Interviewer: The target is a peptidase inhibitor I78 family protein from Palleronia.

Its sequence is: MTNPIRFALVLSALGLAGCVDDTDMSSAAPDLVSQGEMPRFCRGAAAEEFSARPMDVITLPAEPDQGMYTVPGQIDDLFFYCTFSAEGRLVGVDRA

The starting nanobody is: EVQLVESGGGLVQAGGSLRLSCVASGIDVEFYLLAWYRQPPGNERDWVATIYGDITKYADSVKGRFTVSRDNAKNTLYLQMNSLEPEDTATYYCWDFTNRIWGQGTLVTVSS

The two are predicted to dock like this:
């Protein structure tokens, strides 16, 4: 039995509701992100996760890390990492 | 291995200026996110400033008075501190975010 709430959240074209400007790229972006694009996607994801403007987010180049990719970043005194799978899917955004 | 060595601390009167240096080895300061922190006596370390490429960021308490910069040829990070106040008294640390390496710190004492 499928969970309708889970489907509703996944099927929302705006799974990140209110993401109109930068989100045309984010909401239309593929699940898989190339290594060179990972810092940009991480910046958007971190901005949403930590309730910051993307312009206030610093992200560094993605580095390979045990079959995955890690993108370090900073917002003011908050340091964080984005993690992408080997295929380029965003797995998480976590405080450092 | 990565090492960060701070210098330039000392005693200065309020209103004065100091320039701190952080000499790096094992990394290239041009391509890493580096930060200055400070630890006032009896308190936790507080973020002061960050430099990454051409991006600089400052804590509100030092904005307009402190300037972070680097000299890539000397692999050195600087913190120019102007209009010093007694509240700026602290041990100042250089921090490499990626490698999680702290320098040993350099003490700045601002007398009233």
């Amino acid at each position: 039995m499928t969970n309708p709430i889970r489907f509703a959240l996944v099927l929302s074209a705006l799974g990140l509701a209110g993401c109109v400007d930068d989100t045309d790229m984010s909401s239309a972006a593929p699940d898989l992100v190339s290594q060179g694009e990972m810092p940009r996607f991480c910046r958007g994801a971190a901005a949403e996760e930590f309730s910051a403007r993307p312009m206030d987010v610093i992200t560094l180049p993605a580095e390979p890390d045990q079959g995955m990719y890690t993108v370090p970043g900073q917002i003011d005194d908050l340091f964080f990492y984005c993690t992408f799978s080997a295929e380029g899917r965003l797995v998480g955004v976590d405080r450092a | 291995e990565v090492q960060l060595v701070e210098s330039g601390g000392g005693l200065v009167q309020a209103g004065g200026s100091l320039r701190l240096s952080c000499v790096a080895s094992g990394i290239d300061v041009e391509f890493y996110l580096l930060a200055w922190y400070r630890q006032p006596p009896g308190n936790e370390r507080d973020w002061v400033a960050t430099i990454y490429g051409d991006i600089t960021k400052y804590a509100d308490s030092v904005k307009g008075r402190f300037t972070v910069s680097r000299d890539n040829a000397k692999n050195t990070l600087y913190l120019q501190m102007n209009s010093l106040e007694p509240e700026d008294t602290a041990t100042y640390y250089c921090w490499d975010f990626t490698n999680r390496i702290w320098g040993q710190g350099t003490l700045v004492t601002v007398s009233s």

Designer: Every structure and binding outcome here is a computed prediction, not a measurement.

Interviewer: Numbering each chain sequentially, the first change is Tyr52Phe in the binder's CDR2, where the tyrosine rests against target Ile58 and Leu60. Stronger binder, weaker binder, or no change?

Designer: A weaker binder is predicted, so the starting nanobody remains the parent sequence. The design has no reliable pose from which to read contacts. Phenylalanine keeps the ring and lacks only the hydroxyl, which suggests that this group contributes something.

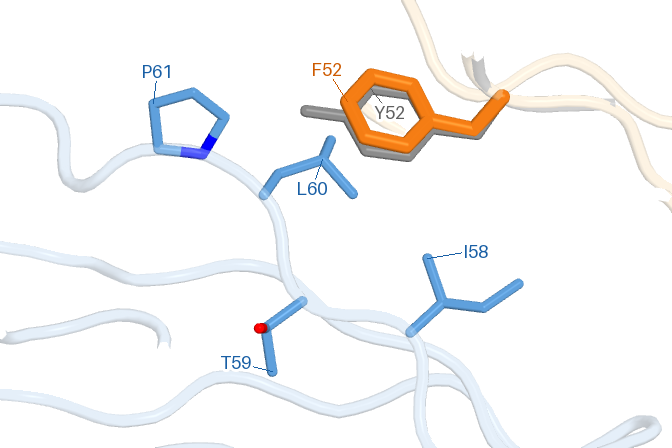
Tyr52Phe is laid onto the parent's pose, with the old side chain gray, the new one orange, and target Ile58, Thr59, Leu60 and Pro61 blue. These views use one predicted model apiece and draw its polar contacts as dashes; the description keeps to bonds found in a majority of the models.

Interviewer: Binder Ile55, also in CDR2, touches target Ile58. What is the expected affinity change for Ile55Val?

Designer: A decrease is expected, and isoleucine stays. The binder's placement is uncertain, but valine is one carbon smaller and may reach target Ile58 less easily.

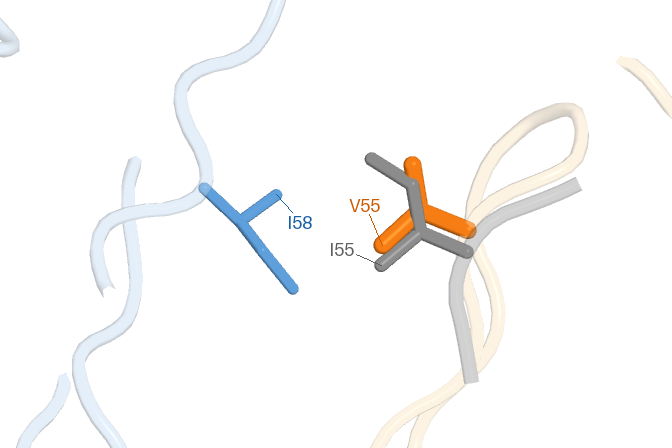
Ile55Val is shown beside target Ile58.

Interviewer: Is Tyr52Trp, which enlarges the ring lying against target Ile58 and Leu60, likely to make the binder stickier?

Designer: No, it is predicted to be less sticky. No dependable pose emerges. Perhaps the bulkier indole fits this patch less well than tyrosine does.

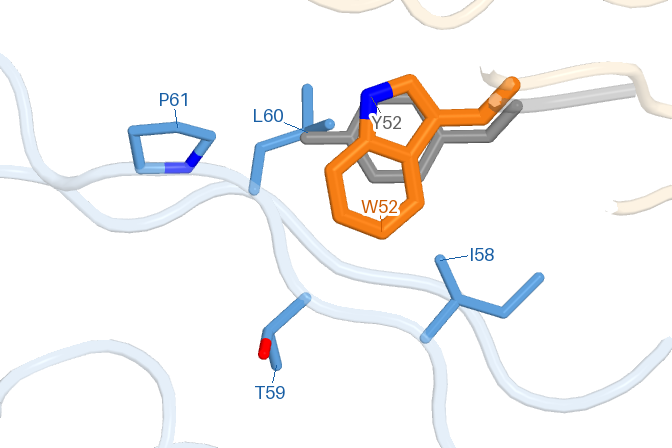
Tyr52Trp is shown with the target stretch from Ile58 to Pro61.

Interviewer: Tyr52Gln puts a flexible polar side chain at that same contact with target Ile58 and Leu60. What's it likely to do to binding?

Designer: Diminish it, according to the prediction, so tyrosine stays. The new contacts are unresolved. Glutamine can form hydrogen bonds, but it probably cannot replace a broad ring against two hydrophobic side chains.

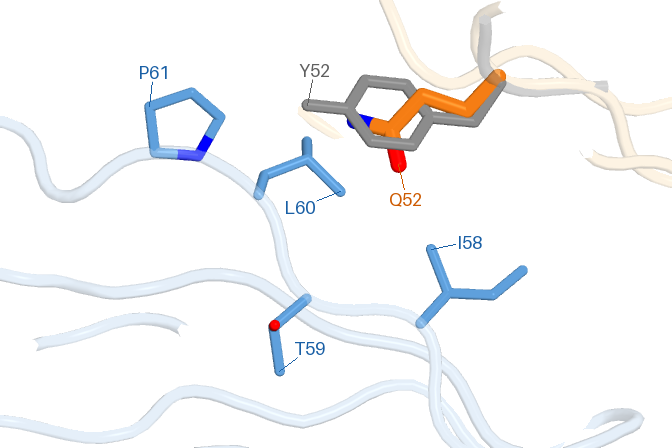
Tyr52Gln is laid onto the parent's pose near target Ile58 and Leu60.

Interviewer: In the binder's CDR3, Phe97 contacts target Pro72, Gly73, Phe79, Tyr81 and Ala96. Does Phe97Pro outperform the parent sequence?

Designer: Yes, it is predicted to bind better, and it becomes the parent sequence. Proline keeps the packing against target Phe79 and gains a backbone hydrogen bond with target Tyr81. Elsewhere, binder Thr98 now meets target Glu63, while binder Arg100 loses its hydrogen bond to target Tyr81. Replacing the large ring may let the loop settle in a way that outweighs the lost packing.

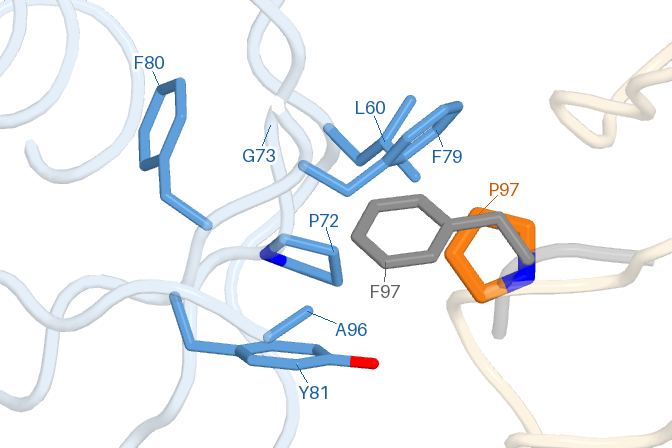
Phe97Pro is shown among target Pro72, Gly73, Phe79, Tyr81 and Ala96.

Interviewer: Pro97Ala/Thr98Ile replaces both the proline at target Phe79 and Tyr81 and the threonine against target Glu63. What is the net effect on binding?

Designer: A large predicted loss, and neither change is kept. The complex cannot be modelled with confidence. Alanine offers less surface and rigidity than proline, and isoleucine would put a nonpolar group near a carboxylate. Either could hurt, and this design doesn't separate them.

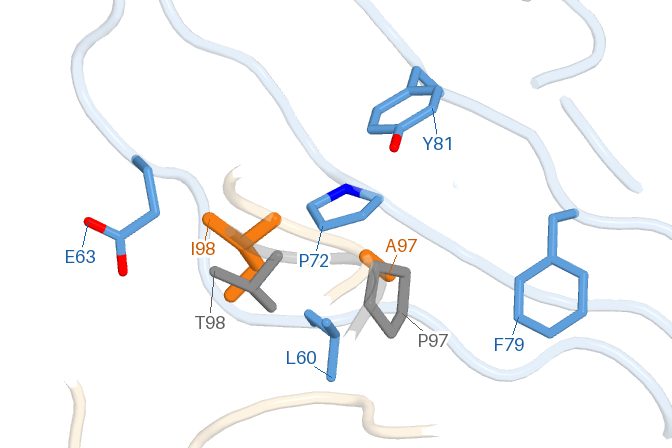
Pro97Ala/Thr98Ile is shown with target Glu63, Pro72, Phe79 and Tyr81.

Interviewer: Binder Gly53 in CDR2 has no lasting contact with the target, while Pro97 engages target Phe79 and Tyr81. Is Gly53Glu/Pro97Leu stronger, weaker or unchanged?

Designer: Much stronger in the prediction, and both changes enter the parent sequence. Leu97 keeps the backbone hydrogen bond with target Tyr81 and nestles against target Pro72, Gly73, Phe79 and Tyr81. Binder Thr98 picks up target Pro72, while binder Leu33 loses touch with target Phe79.

Leucine plausibly fills this largely hydrophobic patch without disturbing the backbone bond. Binder Glu53 makes no consistent contact, but it could affect loop shape or charge, so the gain belongs to the pair.

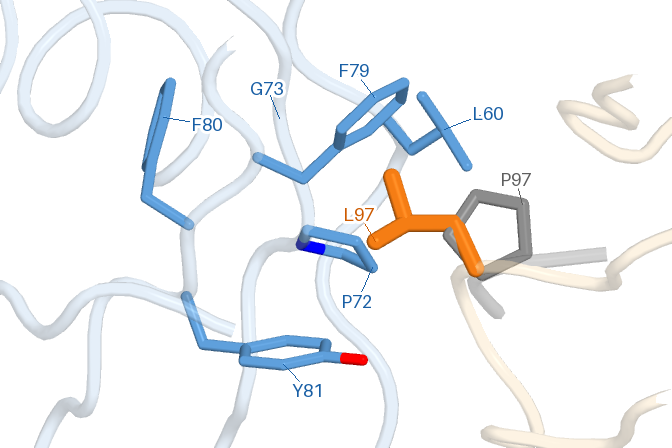
Pro97Leu is shown with target Pro72, Gly73, Phe79 and Tyr81.

Interviewer: In this parent sequence, binder Tyr52 still lies against target Ile58 and Leu60. What affinity change is expected from Tyr52Phe now?

Designer: Again a predicted decrease. This time the pose is readable, and phenylalanine touches the same target residues, so the contacts don't explain the loss. The hydroxyl seems to matter even without an identified partner on the target.

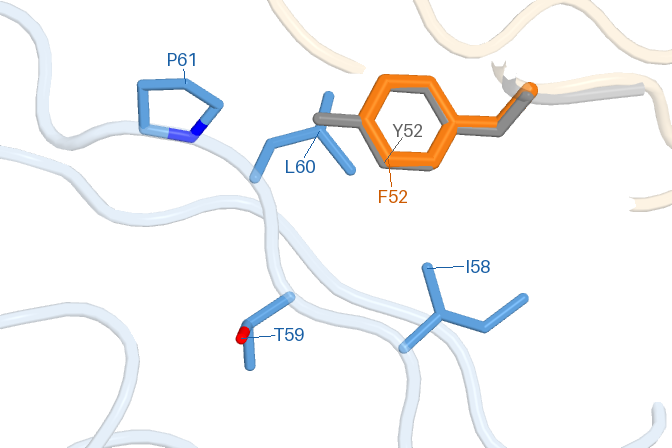
Tyr52Phe is shown near target Ile58, Thr59, Leu60 and Pro61.

Interviewer: Tyr52Leu offers target Ile58 and Leu60 an aliphatic neighbour in place of the ring. Is that likely to be stickier?

Designer: No, it is predicted to be far less sticky, and tyrosine stays. There is no trustworthy pose. Hydrophobicity alone appears insufficient here, and tyrosine's flat shape and reach may be part of the fit.

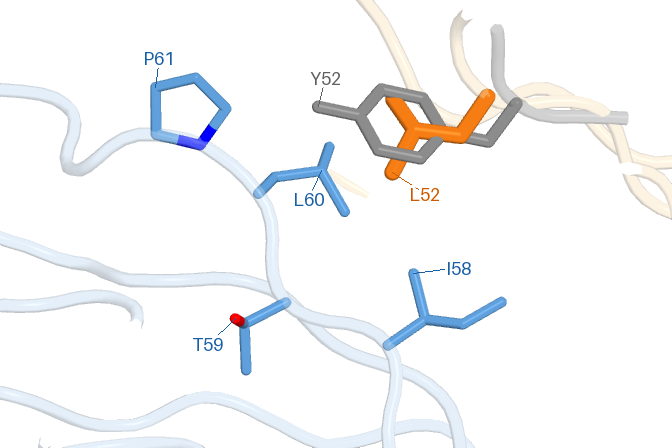
Tyr52Leu is shown beside target Ile58 and Leu60.

Interviewer: Binder Thr50 in CDR2 both packs against and hydrogen bonds to target Gln74, while binder Ile55 now only grazes target Ile58. What's Thr50Ser/Ile55Phe likely to do?

Designer: Likely nothing. Predicted binding is about the same, so the parent sequence stands. Serine keeps the hydrogen bond to target Gln74 without the packing, and phenylalanine also just brushes target Ile58. Both changes may be tolerated, though opposing effects could be cancelling.

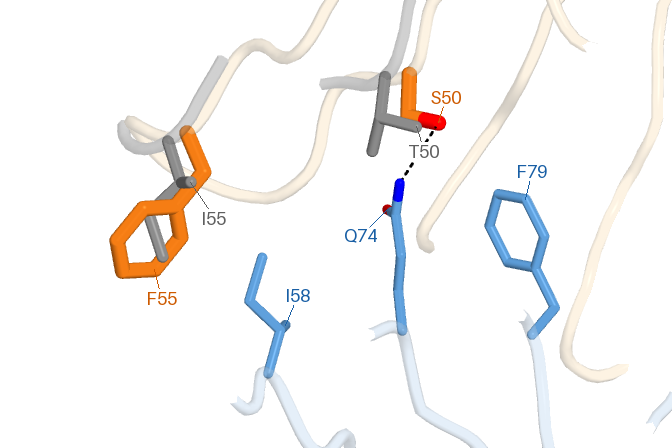
Thr50Ser/Ile55Phe is shown with target Ile58, Gln74 and Phe79.

Interviewer: Tyr52Leu/Arg100Asn alters the ring on target Ile58 and Leu60, along with the CDR3 arginine leaning on target Tyr81. Does it outperform the parent sequence?

Designer: No, it is predicted to underperform by a wide margin, with no settled pose, and is dropped. Tyr52Leu already gives a large loss on its own, so this says little about the asparagine.

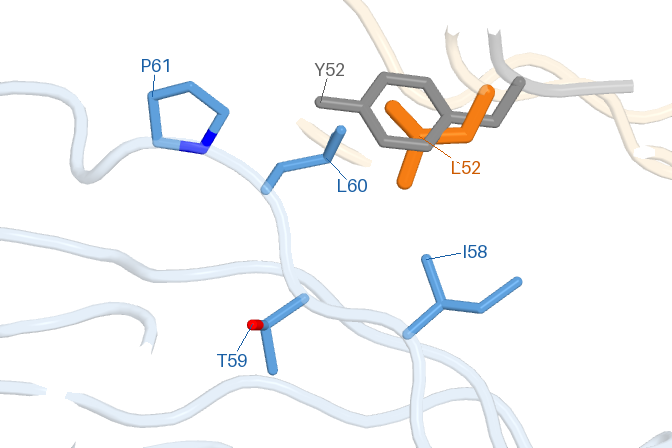
The Tyr52Leu change is shown with the target stretch from Ile58 to Pro61.

Interviewer: What is the net effect of Arg100Tyr alone, at that contact with target Tyr81?

Designer: A large net loss in computed binding, so arginine stays. The new contacts can't be assigned. Arginine's long, flexible, positively charged side chain may suit an aromatic neighbour on this acidic target better than a rigid, neutral ring does.

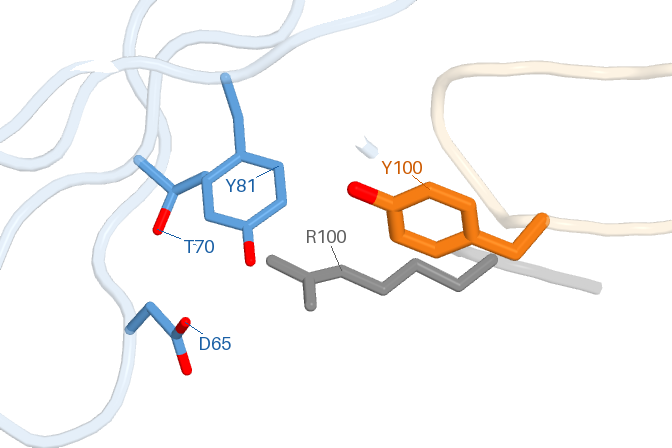
Arg100Tyr is shown with target Asp65, Thr70 and Tyr81.

Interviewer: Thr50Pro/Tyr52His changes the binder's hydrogen bond partner for target Gln74 and its ring against target Ile58 and Leu60. Stronger, weaker or no change?

Designer: Far weaker by prediction, and neither change is carried forward. No convincing pose is found. Proline removes the hydroxyl and may distort the binder's backbone, while histidine is smaller and more polar than tyrosine. The loss could come from either or both.

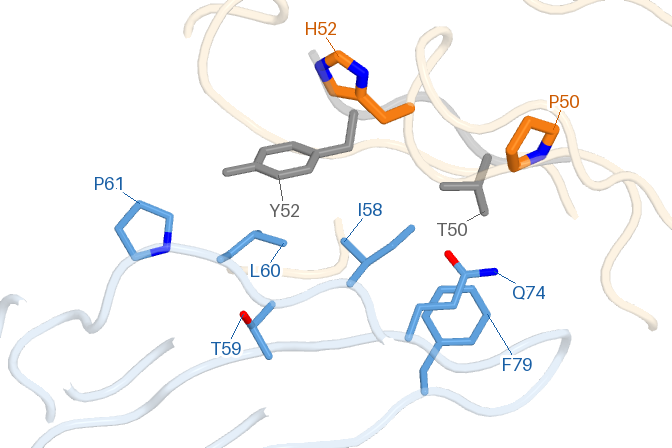
Thr50Pro/Tyr52His is laid onto the parent's pose near target Ile58, Leu60, Gln74 and Phe79.

Interviewer: Binder Leu97 sits against target Pro72, Gly73, Phe79 and Tyr81. What is the expected affinity change for Leu97Val?

Designer: A decrease is expected, so leucine remains. Valine keeps the backbone hydrogen bond with target Tyr81 and most of the packing, but no longer reaches target Gly73. Binder Leu33 gains contact with target Phe79, and binder Trp47 with target Gln74, apparently without compensating. The shorter side chain probably fills the patch less completely.

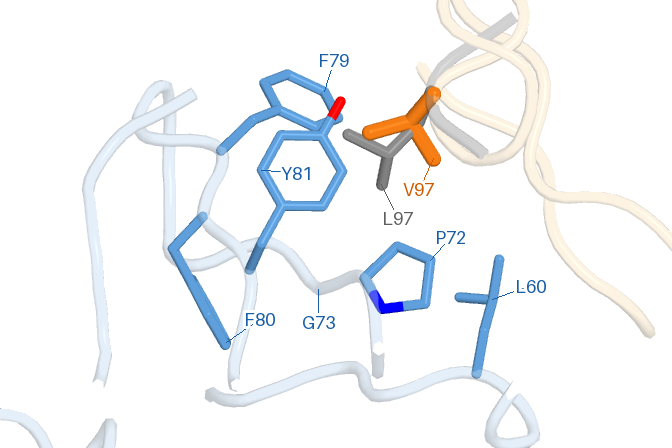
Leu97Val is shown among target Pro72, Gly73, Phe79 and Tyr81.

Interviewer: Thr50Asn replaces the threonine that touches and hydrogen bonds to target Gln74. Is it likely to make the binder stickier?

Designer: Yes, it is predicted to be stickier and becomes the parent sequence. Asparagine keeps a hydrogen bond to target Gln74, though not the packing. Binder Leu33 now contacts target Gln74 and Phe79, while binder Trp47 lets go of target Asp76. The amide may offer better hydrogen bond geometry and allow the neighbouring leucine to settle closer.

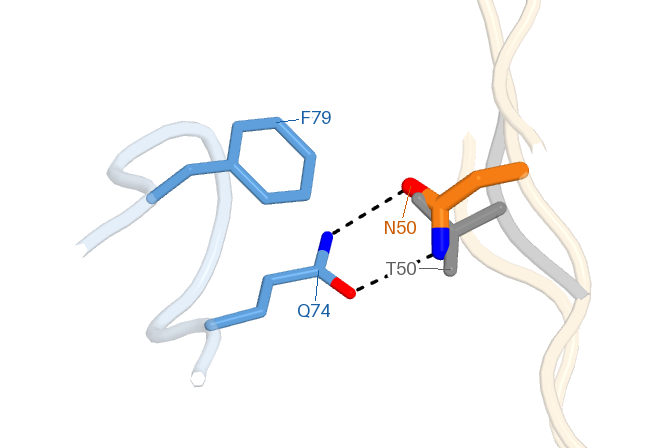
Thr50Asn is shown with target Gln74 and Phe79.

Interviewer: Binder Thr98 in CDR3 rests on target Pro72. What is the net effect of Thr98Arg?

Designer: A net gain in predicted binding, and the change is kept. Arginine lies against target Pro72 and Glu63, forms a salt bridge with that glutamate, and hydrogen bonds to the backbone of target Pro61. Its length and positive charge probably allow polar interactions that threonine cannot make.

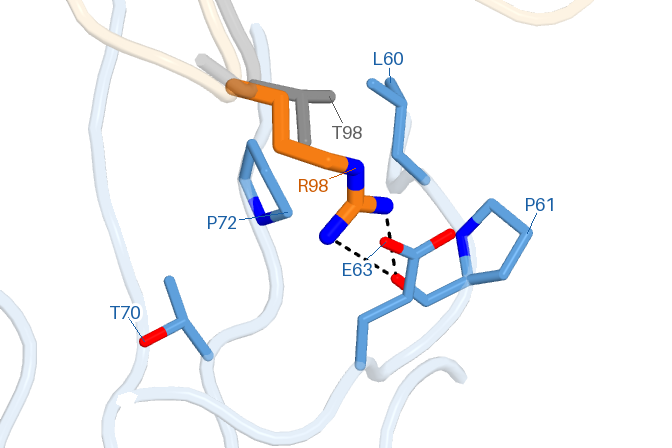
Thr98Arg is shown with target Pro61, Glu63 and Pro72.

Interviewer: Which design comes out best overall?

Designer: The one carrying Thr50Asn/Gly53Glu/Phe97Leu/Thr98Arg. It is predicted to bind far better than the starting nanobody, and its interface is modelled with confidence.

Its sequence is: EVQLVESGGGLVQAGGSLRLSCVASGIDVEFYLLAWYRQPPGNERDWVANIYEDITKYADSVKGRFTVSRDNAKNTLYLQMNSLEPEDTATYYCWDLRNRIWGQGTLVTVSS

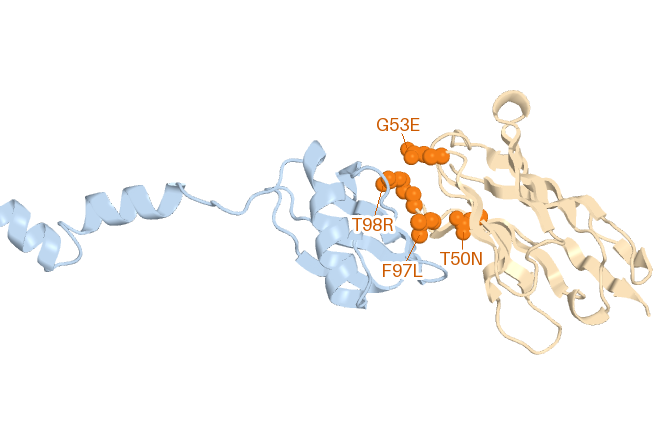
The whole final complex is shown with the target pale blue, the binder pale orange, and the side chains that differ from the start as orange spheres.

Interviewer: What does this target want from a binder?

Designer: In the binder's CDR3, the predictions favor a medium-sized hydrophobic residue, leucine, at position 97, covering target Pro72, Gly73, Phe79 and Tyr81 while keeping a backbone hydrogen bond with that tyrosine. They favor arginine at binder position 98, to reach target Glu63 and the backbone of target Pro61, and at position 100, against target Tyr81.

In CDR2, they favor tyrosine at position 52, on target Ile58 and Leu60, and a compact hydrogen bonding side chain at position 50 for target Gln74, with asparagine the best of those tried. Binder Glu53 is retained, but its own contribution is unknown.

Other binder residues complete the modelled interface, although no design varies them. Leu33 meets target Leu60, Gln74 and Phe79, Trp47 and Trp95 both touch target Phe79, and Lys57 lies against target Ile58.

The predictions argue against replacing binder Tyr52, even with another aromatic residue, shortening Leu97 or Ile55 to valine, or swapping Arg100 for tyrosine. They also disfavor Pro97Ala/Thr98Ile and Thr50Pro/Tyr52His, though those changes are judged only as pairs.